# Editing a nanobody against an Enterobacteriaceae lysozyme

The starting design was a nanobody (VHH) with all three CDRs resting on a mostly helical, hydrophobic patch of an Enterobacteriaceae lysozyme.

Target sequence, possibly a single domain: MPHISSRFSSACIAFIKQWQGLSLEKYRDRQGNWVIGYGHMLTPDETLTFITPDQAEAFLLDDLNSCDMLLQNCLPELNDRFQRETLIALMFSIGHQRFYH

Starting binder: QVQLQESGGGLVQPGGSLRLSCAASGLIFGIYIMSWYRQAPGKERELVATTLLGFDYAQYADSVKGRFTISRDNAKNTVSLQMNSLKPEDTAVYYCNLKILPGTSADEYWGQGTQVTVSS

Co-folded model of the target and the binder:
């Protein structure tokens, strides 16, 4: 359980991947932001145009860790894994909806 | 625009009760974390209680557990703090705080504060 990638259940990761979909080439959302991988928003100083599946996985893990850190900062006593993963998936769903509208 | 409106502060004797309210307006779709903070003169601002709008979650500082209860009215986007068995040490300005979690970042908003004074 203590390995970084094992901090999130296989079911949670699979659900997020299915909801986000995968793009190995960057694309613009409706708001003009560059997006790549499993819904990863590129910063202005990221110059990537194409990524590998392994790079898409790495971006997803980084984004999941950022969501988890945000929950830890905002809700430090939220220790239930199911509730944490539900909120993380909801955060991804909210962000995904914003970019496809 | 997101706006927070606090009410319910005042003067009360030790052992008494007060109920603070915070109404949020201008909310858009998101995960809403609503908290009460307090700051006594010469002290750092401290977290008192936290809840999630729409979820069954409540968190309390150790100093107020069993005495304070945070509650929600999701229809009105209002959060209340019931403060019972008040002590002089609870004297502070109480602030409502809202964090909205769209994606991987949080927007944060503060109310103006309401004074709570516990004194004989």

Numbering is sequential along each chain, without an antibody scheme. In CDR1, F29 lay against target I94, I31 against L87, L90, M91 and I94, and I33 against C74 and L75. CDR2 covered target L75 through L78, plus L87, while CDR3 reached target C67, L70, C74 and M91. All structures here were computed, so read every binding effect as a prediction rather than a measurement. Each trial edited the best design so far, the incumbent.

## Trial 1

The edits were F29R, L52H and T104S. The predicted outcome was a large loss of affinity. The original residues had packed against target I94 (F29), L75 and L87 (L52), and C67 (T104), but the variant had no reliable pose. Putting arginine and histidine against hydrocarbon side chains plausibly cost hydration without supplying polar partners.

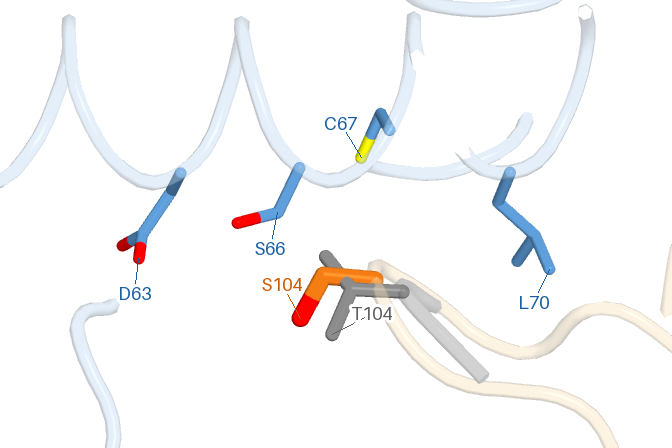
T104S near target D63, S66, C67 and L70, with the old side chain gray, the new one orange and the target blue. Each close-up shows one of several predicted models, with close polar atoms joined by dashes; the description keeps to bonds found in a majority of the models.

## Trial 2

With G30V, L52M and S105Y, the binder was expected to bind far less avidly than the incumbent. Binder G30 and S105 had only grazed target I94 and L70, respectively. Enlarging them may have crowded the interface, although the variant could not be placed confidently enough to tell.

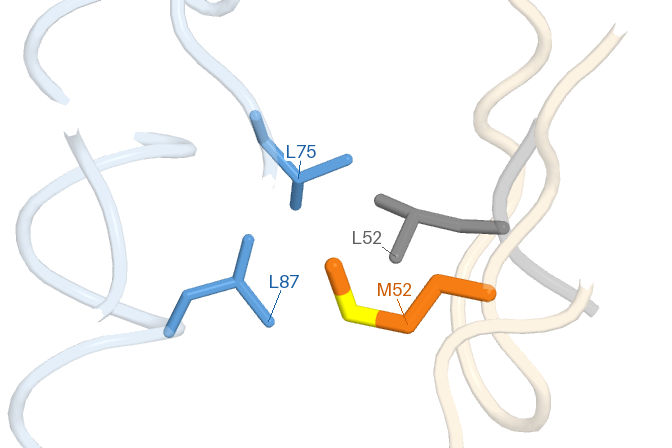
L52M beside target L75 and L87.

## Trial 3

For F29M, G30A and L52F, modelled binding fell steeply, and no dependable complex emerged. All the replacements were nonpolar, suggesting that hydrophobicity alone was insufficient. Phenylalanine may have been too bulky where leucine had met target L75 and L87.

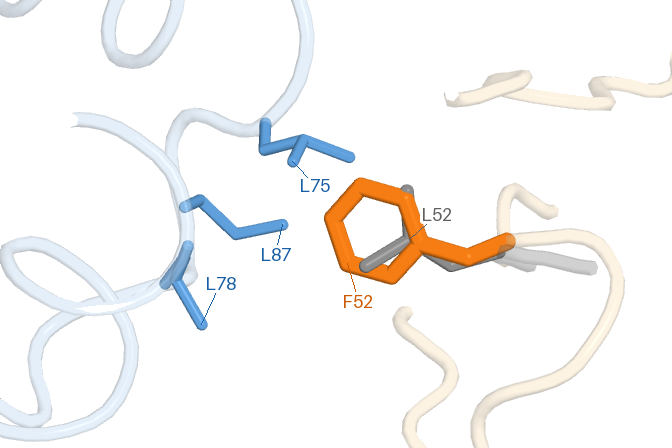
L52F laid onto the earlier pose, with target L75, L78 and L87.

## Trial 4

Next came I33Y, Q59K and G103V. The prediction was much lower affinity. Binder I33 had sat against target C74 and L75, and Q59 against P76 and E77, while G103 skimmed C67, M91 and G95. Tyrosine might have overfilled the space at 33, but the new pose was too uncertain to show that.

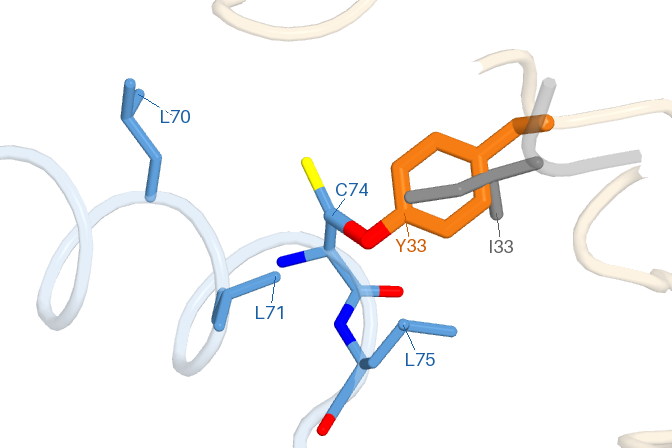
I33Y with target L70, L71, C74 and L75.

## Trial 5

The binder carrying I33F and Y57K was predicted to bind much less tightly than the incumbent. Its placement was unresolved. Besides enlarging residue 33, the edits put a charge where binder Y57 had covered target L75, E77 and L78. Lysine could in principle pair with the glutamate, but probably suited the leucines poorly.

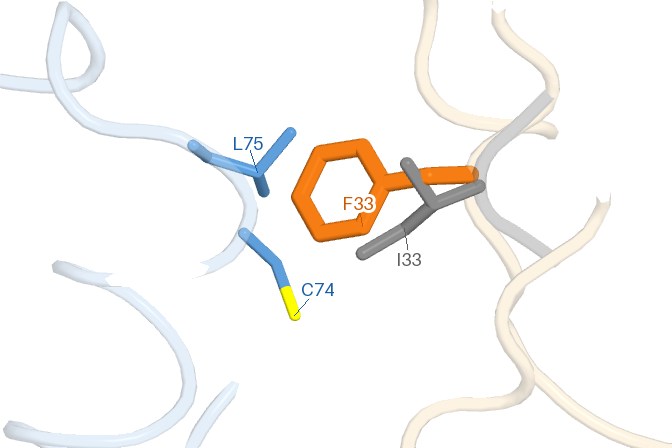
I33F laid onto the earlier pose, beside target C74 and L75.

## Trial 6

With F29D, L52I and K99L, computed binding dropped sharply, leaving no trustworthy pose. Aspartate was a likely liability beside target I94, since burying an unpaired carboxylate is costly. Replacing binder K99, which had leaned on target C74, could also have mattered.

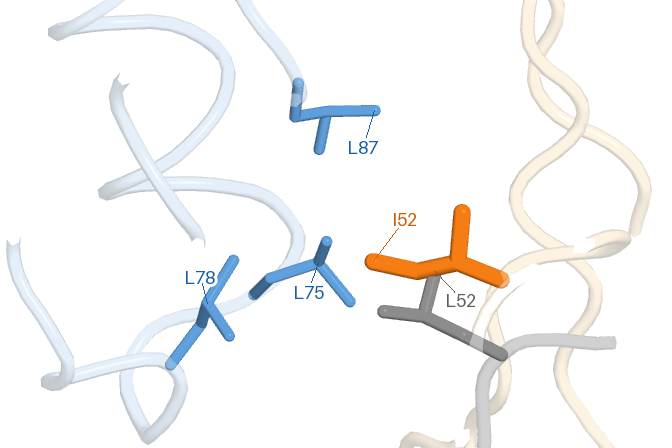
L52I near target L75, L78 and L87.

## Trial 7

This trial combined L52I, L101V and T104S. Predicted affinity was about unchanged. Binder I52 still met target L75 and L87, and V101 still met L70 and M91, so similar aliphatic side chains seemed acceptable there. Residue 104 gave up target C67 and merely brushed L70. The starting design remained the incumbent.

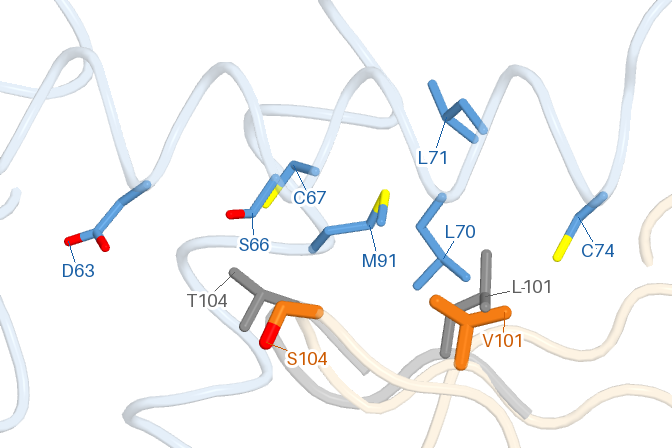
L101V and T104S among target residues including C67, L70 and M91.

## Trial 8

With F55Y and Y57M, the binder was expected to bind far less avidly than the incumbent. No convincing pose was found. One edit added a hydroxyl to the ring facing target L87, and the other removed the ring covering target L75, E77 and L78. Either could have disrupted CDR2 packing.

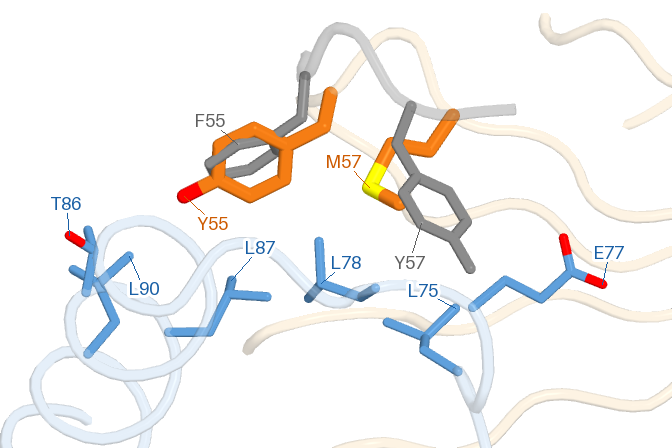
Y57M and F55Y with target L75, E77, L78, T86, L87 and L90.

## Trial 9

For I33W and S105Y, predicted binding fell a long way, and the binding geometry became uncertain. Tryptophan may not have fitted where isoleucine had met target C74 and L75, though tyrosine near target L70 was also suspect.

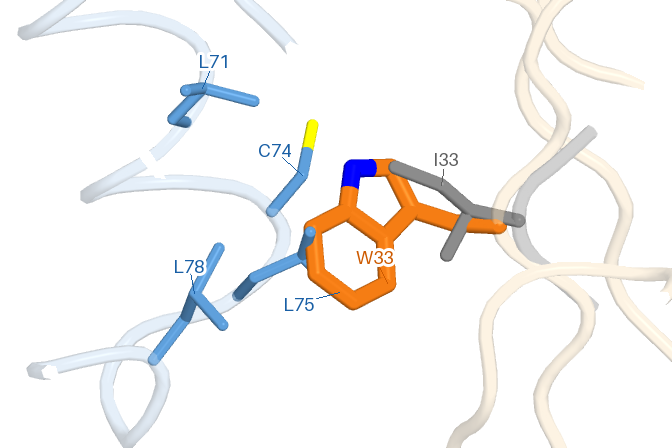
I33W laid onto the earlier pose, with target L71, C74, L75 and L78.

## Trial 10

The edits were I33A and Y57E. The computed outcome was a large affinity loss, without a credible pose. Both original side chains had touched target L75. Shrinking one and charging the other probably stripped that leucine of hydrophobic cover.

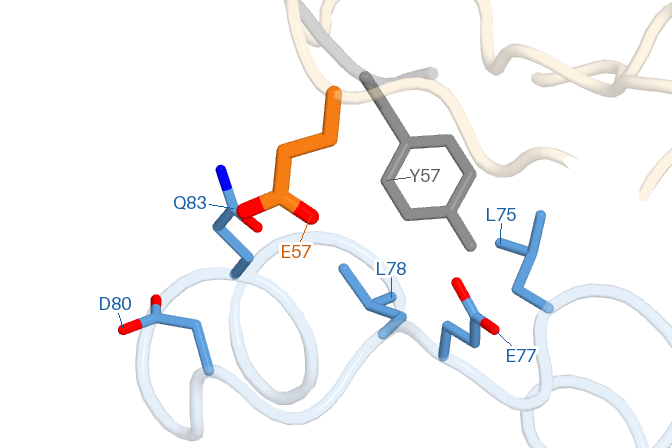
Y57E laid onto the earlier pose, with target L75, E77, L78, D80 and Q83.

## Trial 11

With P102V alone, the binder was predicted to bind more avidly than the incumbent. Proline had scarcely reached target I94 and R98, whereas valine packed against G95. Neighbouring binder G103 also gained a backbone-to-backbone hydrogen bond with target M91. Proline's ring restricts the backbone, so removing it may have let CDR3 settle against the helix. This became the incumbent.

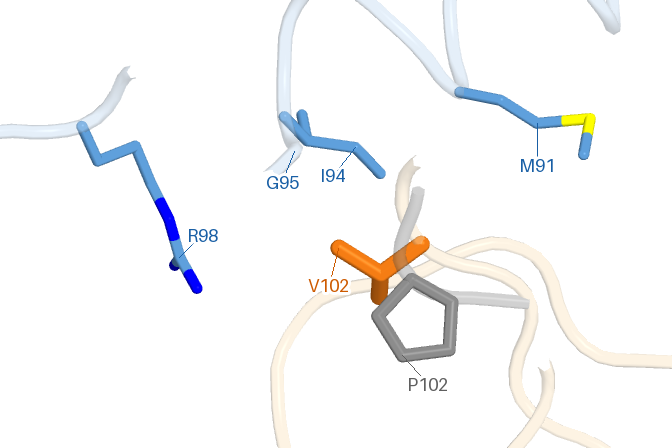
P102V with target M91, I94, G95 and R98.

## Trial 12

For F29L and L52I, modelled binding held roughly level. Binder L29 kept target I94, and I52 kept L75 and L87, although Q59 slipped off P76. Position 29 apparently did not require an aromatic ring. The incumbent stayed.

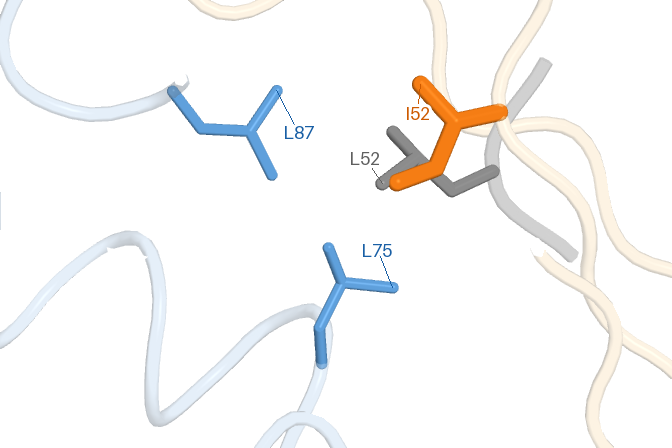
L52I beside target L75 and L87.

## Trial 13

T104S was tried alone. The predicted outcome was a loss of affinity. In the incumbent, threonine contacted target D63, S66 and C67; serine kept only S66, and binder I31 lost target L87. Threonine's methyl group seemed to provide useful packing in this background, and the edit was dropped.

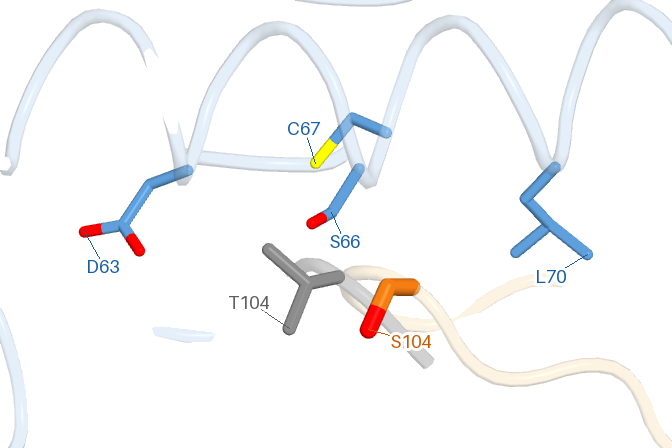
T104S with target D63, S66, C67 and L70.

## Trial 14

The binder with Y57S and G103R was expected to bind less avidly than the incumbent. Arginine preserved the backbone bond to target M91, added a hydrogen bond to the G39 backbone, and packed against M41, G95 and H96. Serine, however, made no lasting contact, forfeiting tyrosine's packing on target L75, E77 and L78 and its hydrogen bond to the E77 backbone. That loss may have outweighed the new contacts.

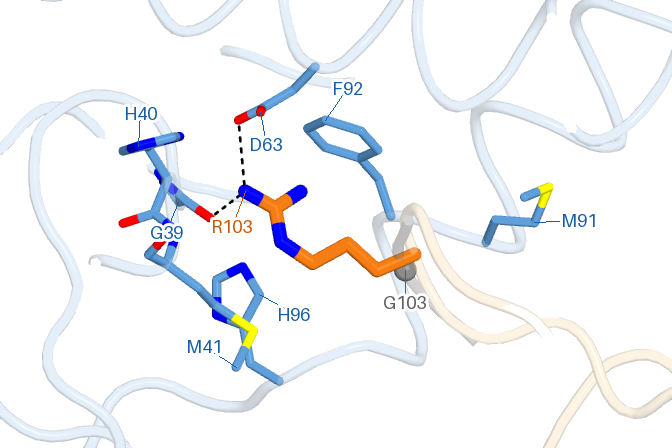
G103R among target residues including G39, M41, M91 and H96.

## Trial 15

For I33V, Y57F and Q59M, predicted binding fell. Binder V33 only grazed target C74 and L75, and F57 kept L75 and L78 but lost E77, including the hydrogen bond. Binder M59 added target L75, while F29 lost I94. Trimming residue 33 and removing the hydroxyl at 57 were both plausible causes.

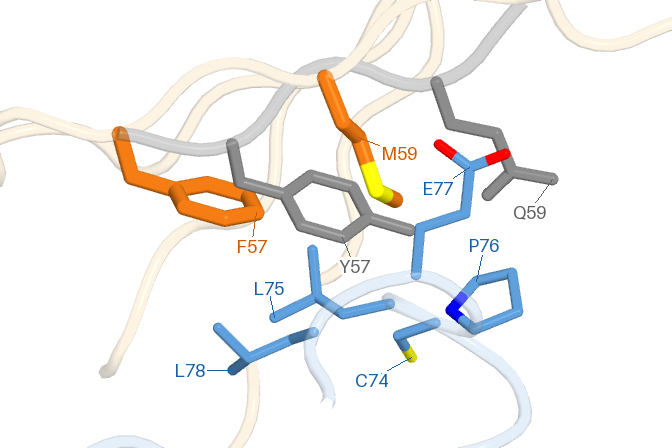
Y57F and Q59M along target C74 through L78.

## Trial 16

This trial combined F29L, I31V and T104S. The prediction was a gain of affinity, and all three were carried forward. Binder L29 retained target I94, V31 kept M91 but lost L87 and L90, and S104 kept only S66. Elsewhere, binder F55 gained target T86, while Q59 lost P76 and V102 lost G95. These contacts did not explain the gain. Since T104S alone had been unfavorable, its effect was either outweighed or altered by the other edits.

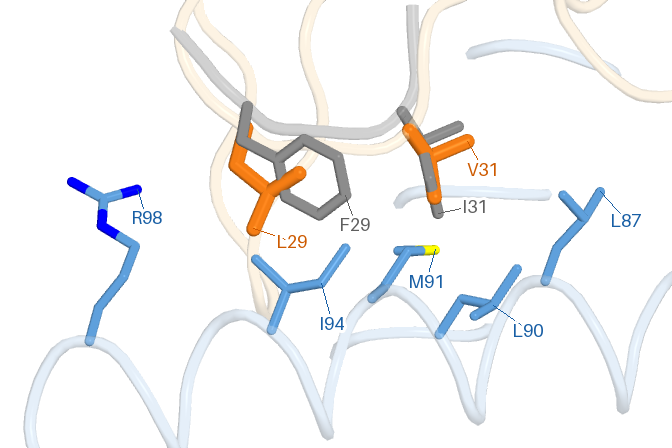
I31V and F29L with target L87, L90, M91, I94 and R98.

## Trial 17

With G30V, I33L and L101M, the binder was predicted to bind far less tightly than the incumbent. It could not be positioned reliably. Binder I33 and L101 had both rested on target C74, so reshaping them may have spoiled a close fit. Replacing glycine could also have strained CDR1.

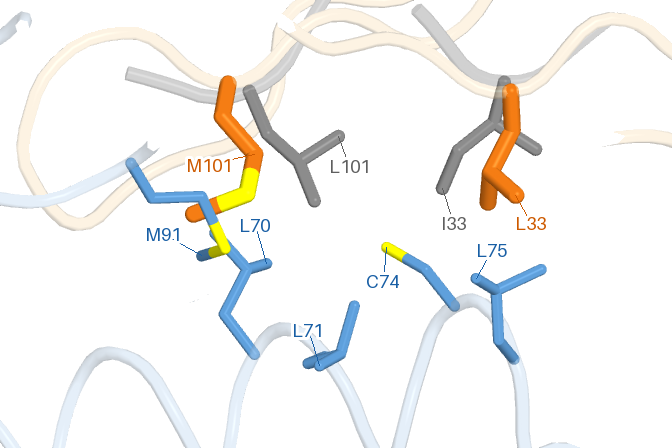
L101M and I33L laid onto the earlier pose, with target L70, L71, C74, L75 and M91.

## Trial 18

For L52I and D107T, modelled binding rose, and both edits were kept. Binder I52 met target L75 and L87 as leucine had, and residue 107 made no steady contact before or after. The backbone of binder D56 gained a hydrogen bond to target Q83. A subtle CDR2 shift or the removal of a charge might have helped, but neither edit was isolated.

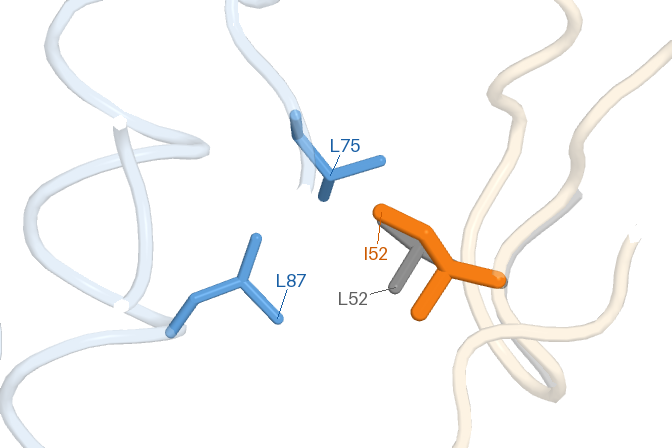
L52I with target L75 and L87.

## What this target wants from a binder

The best design came from trial 18 and carried F29L, I31V, L52I, P102V, T104S and D107T. It was predicted to bind far better than the start, with a confidently modelled interface.

Final binder: QVQLQESGGGLVQPGGSLRLSCAASGLILGVYIMSWYRQAPGKERELVATTILGFDYAQYADSVKGRFTISRDNAKNTVSLQMNSLKPEDTAVYYCNLKILVGSSATEYWGQGTQVTVSS

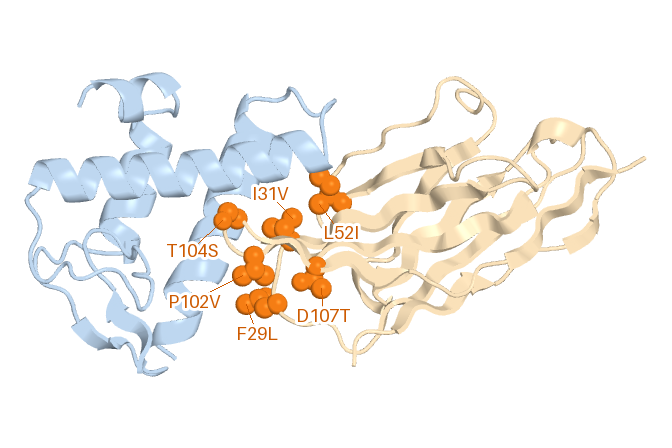
The final complex, with the target pale blue, the binder pale orange and side chains differing from the start as orange spheres.

The predictions favored closely fitted hydrophobic side chains: binder L29 and V102 on target I94, V31 on L87 and M91, I33 on L75, I52 on L75 and L87, and L101 on L70, C74 and M91. Aromatic rings completed the patch, with binder F55 on target T86, L87 and L90, and Y57 on L75 and L78. Backbone hydrogen bonds tied binder G103 to target M91 and binder D56 to target Q83. Valine in place of proline at 102 was the only gain traced to a single edit, while serine at 104 was acceptable only in combination.

The predictions disfavored designs with a charge at binder position 29, anything larger than glycine at 30, histidine, methionine or phenylalanine at 52, tyrosine at 105, or any tested replacement of I33 or Y57. Those edits always came with others, so they mark risks rather than isolated causes.